The target is an SRPBCC domain-containing protein from Pelagibius.

Target sequence: MSEAALSRPVVRLSRKLAASPELVFDAWTDPAMVSQWLIPGEMVMAAIEIDLRVGGRFDFVMKGDEPHPHAGVYKVIDRPKKLAFTWSSSATNHQDTLVTVEIKPLGEGSEMTLTHEGFADDAMAALHNGGWNACLEKFVPFVED

Starting minibinder sequence: MSLKEKRREIIREIAKEALELAGMGDASDEFIDELVRKAEKELDGELPNEDSFYNSAQYFVGLGIFLYKQKQQQ

The two are predicted to dock like this:
């Protein structure tokens, strides 16, 4: 167990936001908000369901030319400080990975740190690094508006 | 060189790097071209700064590779 964890790549991204920790947390957990930013490129959110409780499931479908289902289970819900959930899709070879979002106050705004871990290899991590950065480029103006 | 041609070249370099990471560094030029074409289609109309374009390209190229691998396992 510990040896496998030492060899696995991690995506770790931070953003300083002119938005309250509460708004940042809600943007991750309210389906109406998630649908507006958690879509890379020209995709749309064709379906979204969130059962926001520890052990609850989310299911959503990002649709480009084809539908791309994503699913996970909430592990930590500590509004507005921390959210953690599993993440699986075809891009994780249908294996669970772990996303952790940590939000702390920073002046009148927030600092958000996203950590995504449990990737099988560097190619899987690189894909998700690109995807998270692309989505966060939509996230920042969405919450700062 | 046009902006569209510059972007295609960036996508192509991203694809070569992603294929090497995925253990597919010997992929044919024909396969690379198709991967680039599919990714380019997903990026049409996205307003750029260069980082936004690069990050989205990395995602769509990577997704194309993994969808291909998934179909090979059927």

Every structure and binding effect described here, however plausible, is computed rather than measured.

## S52E

What does S52E do to binding, given that Ser52, in the binder's third helix, hydrogen-bonds to target Glu137?

It greatly enhances predicted binding, and the mutant becomes the running best. Glu52 lies against target Glu137 and Lys138, forming a salt bridge with the lysine, while binder Ser56 gains a hydrogen bond to the backbone of target Gly41. The new charge pair probably accounts for much of the gain.

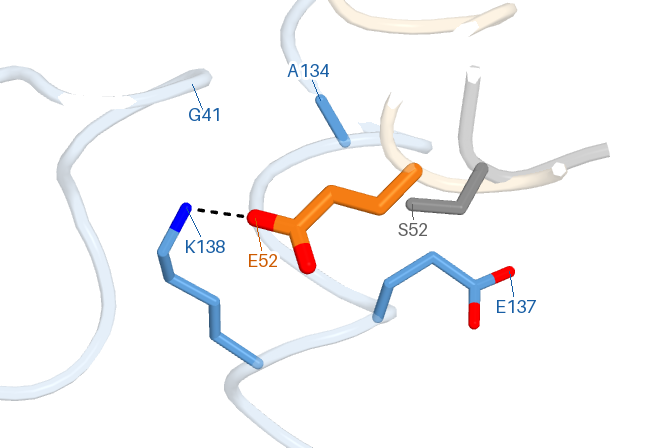
S52E, with the old side chain in gray, the new one in orange, and target Gly41, Ala134, Glu137 and Lys138 in blue. Dashes in these pictures mark polar contacts in a single prediction; only those that persist from model to model count as bonds in the text.

## A18M

Ala18, in the binder's first helix, has no lasting contact with the target. Does A18M tend to improve or spoil binding?

It seems to do neither in the predictions, so Ala18 stays. Met18 reaches target Ala126 and Leu127, and binder Gln58 and Gln70 gain hydrogen bonds to the target's Gly130 backbone and His94, respectively. These added contacts bring no evident benefit.

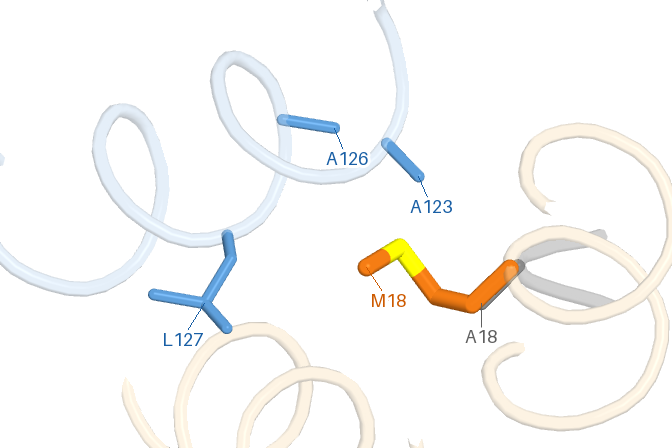
A18M beside target Ala123, Ala126 and Leu127.

## F66V

Phe66, in the binder's third helix, rests against target Ser90, Ala91, Asn93 and Met124. Is F66V predicted to strengthen or weaken binding?

It is predicted to strengthen it, and the swap joins S52E in the running best. Val66 keeps only the Ala91 contact, but binder Leu63 now meets target Ala91, and binder Gln70 meets target Asn93. A smaller hydrophobic side chain may let its neighbors settle closer to this target loop.

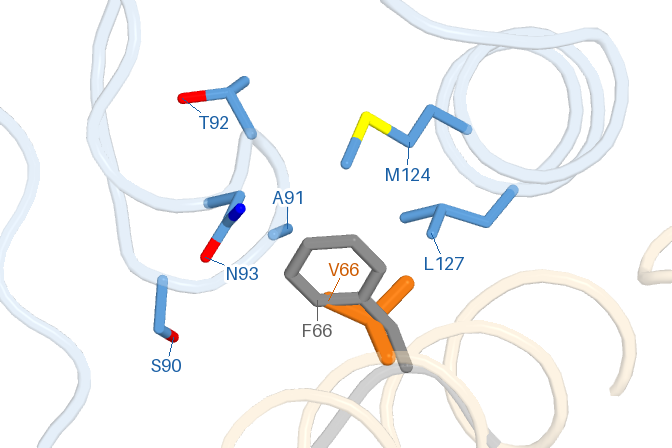
F66V with target Ser90, Ala91, Thr92, Asn93, Met124 and Leu127.

## E42W

Binder Glu42, in the second helix, touches target Gly64 and Asp65 and hydrogen-bonds to the aspartate's backbone, despite their like charges. How does E42W affect affinity?

Predicted affinity decreases, and the swap is dropped. Trp42 only grazes the target's Glu42, Asp65 and His68. Losing the close fit and hydrogen bond apparently outweighs any relief from charge repulsion.

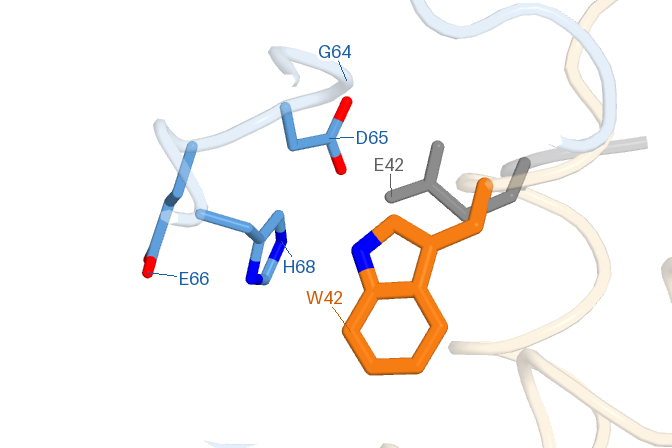
E42W near target Gly64, Asp65, Glu66 and His68.

## E52W

In the running best, binder Glu52 touches target Glu137 and pairs with Lys138. What does E52W do to binding?

It impairs modelled binding, so Glu52 stays. Trp52 lies against target Gly41, Ala134 and Glu137 but cannot form the salt bridge. Binder Gly45 and Phe60 gain contacts, while Ser56 loses its hydrogen bond and binder Glu42 its close fit. The ring's broad surface probably makes up only partly for the missing charge.

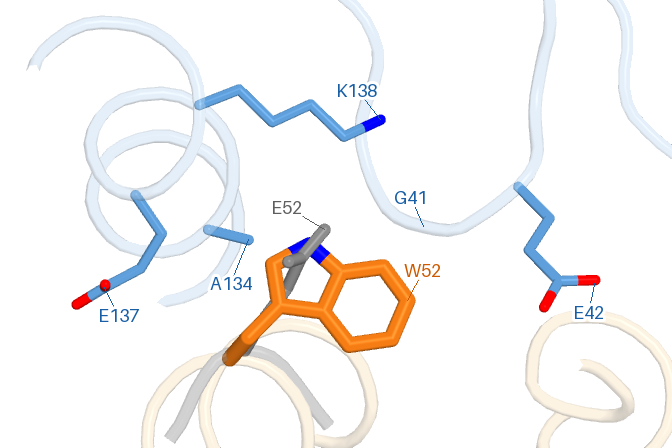
E52W among target Gly41, Glu42, Ala134, Glu137 and Lys138.

## E52T

Does E52T, which puts a small polar residue in place of the binder glutamate paired with target Lys138, tend to improve or spoil binding?

It is predicted to spoil it badly, and the running best stands. Thr52 makes only glancing contact with target Glu137. Short and neutral, it seems to offer neither a partner for the lysine nor enough surface to compensate.

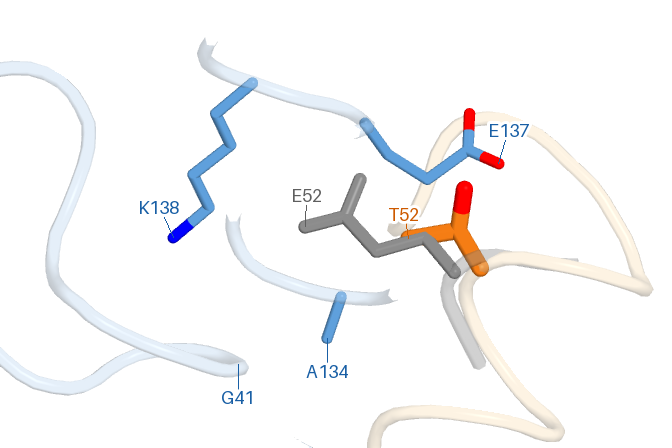
E52T with target Gly41, Ala134, Glu137 and Lys138.

## E52R

Is E52R, which reverses the binder's charge in that same salt bridge, predicted to strengthen or weaken binding?

It is predicted to weaken it sharply, so Glu52 is retained. Arg52 touches target Glu137 and Lys138, bringing a positive charge close to the lysine, and binder Glu46 also ends up near the like-charged target Glu42. Although Glu137 might look like a partner for arginine, Lys138 appears to set the charge preference here.

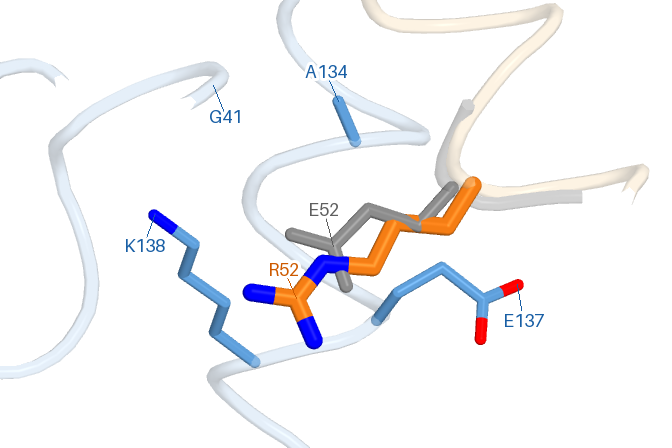
E52R facing target Gly41, Ala134, Glu137 and Lys138.

## K41Y

Lys41, in the binder's second helix, lies along target Asp65 and forms a salt bridge with it. What is the effect of K41Y on affinity?

There is no discernible effect on computed affinity, and Lys41 stays. Tyr41 still touches Asp65, without the charge pair. Either this salt bridge contributes little or the ring's contact makes up for it.

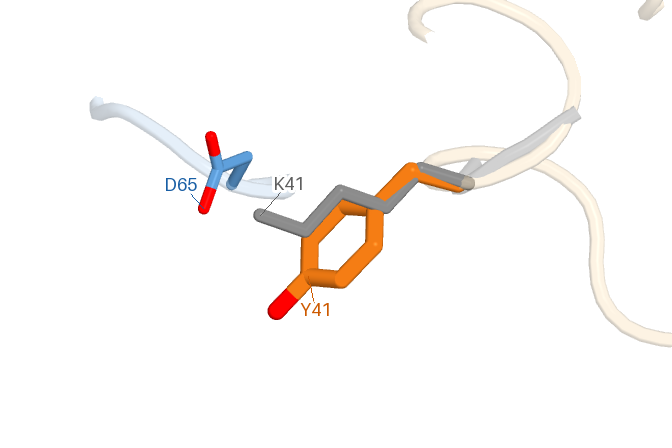
K41Y next to target Asp65.

## E42V

What does E42V do to binding, given that binder Glu42 fits against target Gly64 and Asp65 and bonds to the latter's backbone?

It impairs predicted binding and is not kept. Val42 merely brushes the target's Glu42 and Asp65. With both a large and a small hydrophobic replacement faring worse, glutamate's flexible reach and hydrogen bond are likely what count.

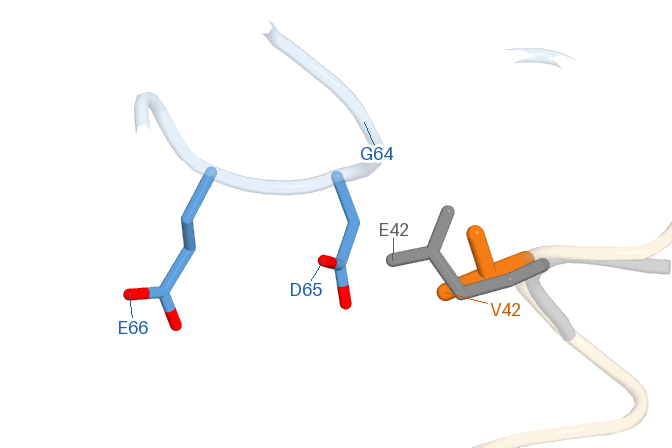
E42V alongside target Gly64, Asp65 and Glu66.

## L47F

Leu47, in the loop between the binder's second and third helices, touches target Glu42. Would L47F tend to improve or spoil binding?

It tends to spoil it in the predictions, so Leu47 remains. Phe47 keeps that contact and adds target Gly41. The contacts do not explain the decline, though a rigid ring may be harder for the loop to accommodate.

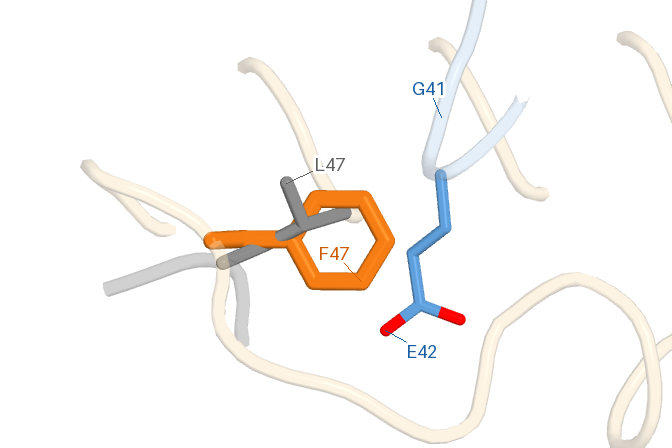
L47F beside target Gly41 and Glu42.

## A22M

Ala22, in the binder's first helix, just brushes target Ala123. Is the A22M mutant expected to bind more strongly or more weakly?

It is expected to bind more weakly, and the running best is unchanged. Met22 makes fuller contact with Ala123, but neighboring binder Leu21 loses its contact with target Asp122. The longer side chain may nudge the two helices apart.

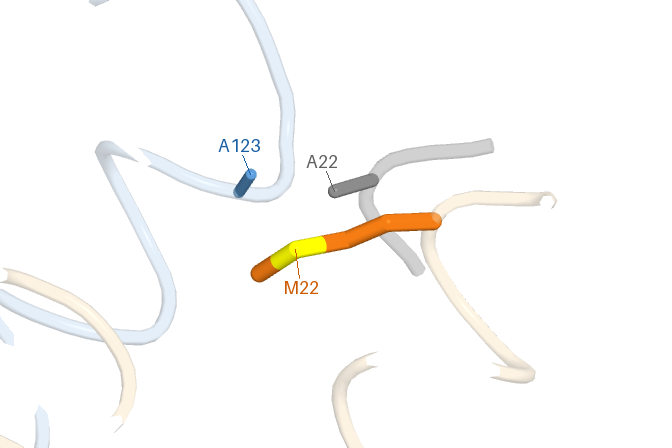
A22M opposite target Ala123.

## G62E

Gly62, in the binder's third helix, is in faint contact with target Leu127. How does G62E affect affinity?

Modelled affinity falls steeply, so Gly62 stays. Glu62 presses against Leu127, while binder Leu63 loses target Ala91 and binder Gln70 loses a hydrogen bond to target Asn93. A carboxylate is poorly suited to a leucine surface, and the extra bulk probably displaces this part of the helix.

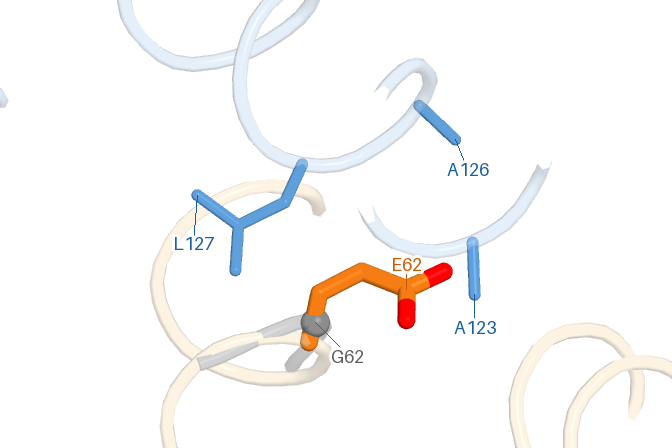
G62E with target Ala123, Ala126 and Leu127.

## Y59H

Tyr59, in the binder's third helix, nestles against target Pro40, Leu127 and Gly131. What does Y59H do to binding?

It impairs computed binding and is set aside. His59 keeps Pro40 and Gly131 but trades the close fit against Leu127 for a hydrogen bond to its backbone. Binder Val66 and Leu67 gain contacts, while Leu21 loses target Ala123 and Gln70 its bond to target Asn93. The smaller, polar ring probably covers this nonpolar patch less well.

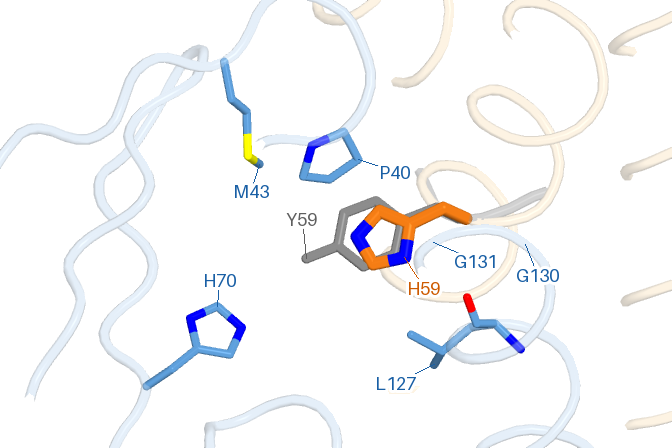
Y59H among target Pro40, Met43, His70, Leu127, Gly130 and Gly131.

## E46N

Binder Glu46, in the loop before the third helix, only skims target Glu42. Does E46N tend to improve or spoil binding?

It is predicted to do neither, and Glu46 stays. Asn46 has no persistent contact with the target, which suggests that this side chain and its charge contribute little to the interface.

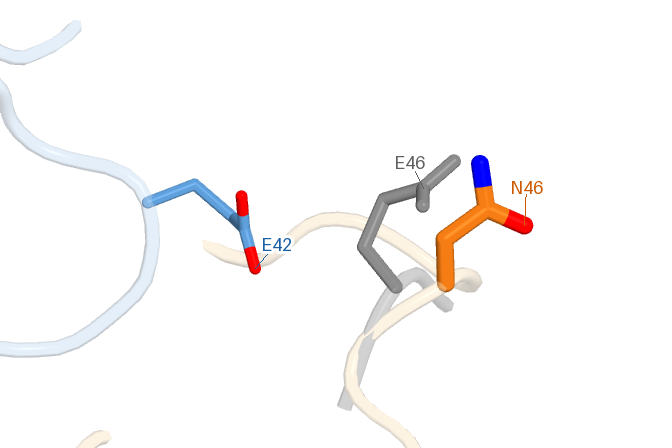
E46N near target Glu42.

## Y54R

Tyr54, in the binder's third helix, makes no regular contact with the target. Is Y54R predicted to strengthen or weaken binding?

Neither; predicted binding stays about the same, and the swap is not carried forward. Arg54 also stays clear of the target, which may be why it is tolerated. Binder Gln58 gains contacts with target Ala126 and Gly130, and Val66 with target Met124, without apparent benefit.

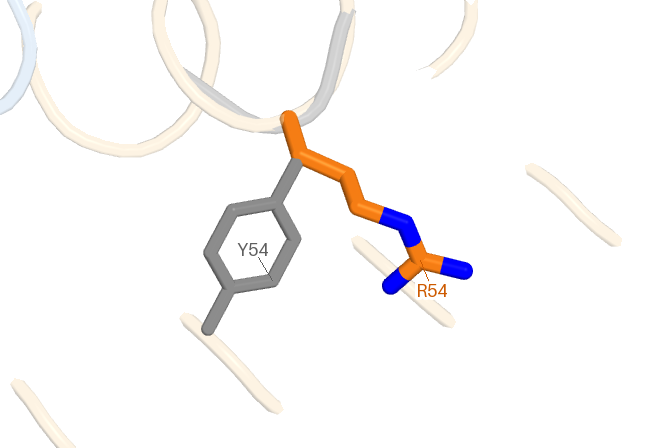
Y54R, with no target residue close enough to be drawn.

## Y59L

What is the effect on affinity of Y59L, which replaces the binder ring lying against target Pro40, Leu127 and Gly131 with a branched aliphatic side chain?

Predicted affinity decreases, so Tyr59 is kept. Leu59 touches the same residues, while binder Val66 gains target Met124 and binder Glu42 loses target Gly64. Together with the histidine result, this suggests that the site prefers a large, flat ring and that hydrophobicity alone is not enough.

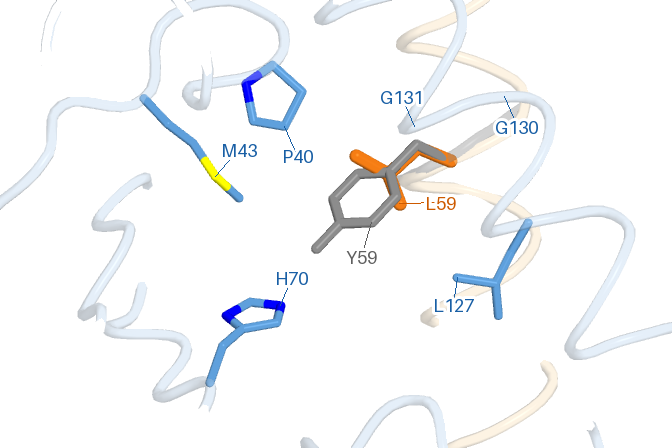
Y59L with target Pro40, Met43, His70, Leu127, Gly130 and Gly131.

## L63G

Leu63, in the binder's third helix, sits against target His68 and Ala91. What does L63G do to binding?

It severely impairs predicted binding, and Leu63 stays. The binder adopts a different pose, with Gly63 only grazing target Gly130. Removing the leucine probably takes away a hydrophobic anchor, and glycine may also loosen the helix.

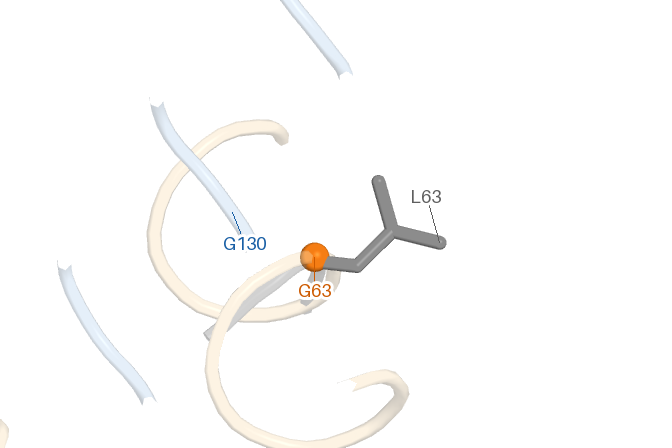
L63G near target Gly130, with the old binder laid onto the new pose.

## N55Y

Asn55, in the binder's third helix, lies against target Gly130, Asn133 and Ala134. Does N55Y tend to improve or spoil binding?

It tends to improve it in the predictions, and the mutant becomes the running best. Tyr55 touches the same residues, binder Asp51 gains contact with target Glu137, and binder Gln70 loses its hydrogen bond to target Asn93. Glycine and alanine leave a shallow surface on the target helix, which a broad ring may cover better than asparagine does.

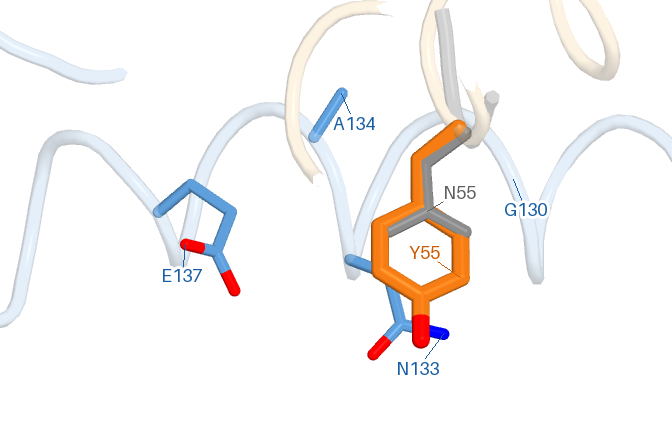
N55Y beside target Gly130, Asn133, Ala134 and Glu137.

## What does this target want from a binder?

The best design overall carries S52E, N55Y and F66V, and its predicted binding is far better than that of the starting design.

Final sequence: MSLKEKRREIIREIAKEALELAGMGDASDEFIDELVRKAEKELDGELPNEDEFYYSAQYFVGLGIVLYKQKQQQ

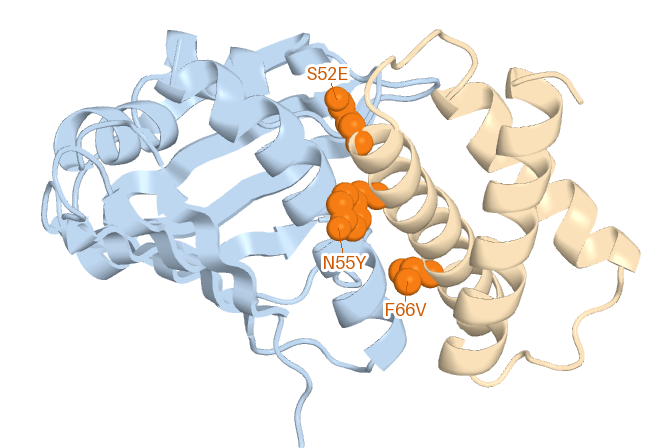
The final complex, with the target in pale blue, the binder in pale orange and the side chains changed by S52E, N55Y and F66V as orange spheres.

The predictions favor an interface carried mainly by the binder's third helix. They prefer glutamate at 52 to pair with target Lys138, tyrosine at 55 over target Gly130 and Ala134, and tyrosine at 59 against target Pro40, Leu127 and Gly131. Farther along, they favor tiny glycine at 62, with hydrophobic leucine at 63 and compact valine at 66 by target Ala91. Outside that helix, binder Glu42 supplies a hydrogen bond to the backbone of target Asp65, and both hydrophobic replacements fare worse.

The costliest changes in the predictions are threonine or arginine at binder position 52, glutamate at 62 and glycine at 63. Extra bulk at 22 or 47 is also disfavored, whereas the swaps tried at 18, 41, 46 and 54 make little difference. Matching a side chain's size and charge to the local surface appears to matter more than adding contacts.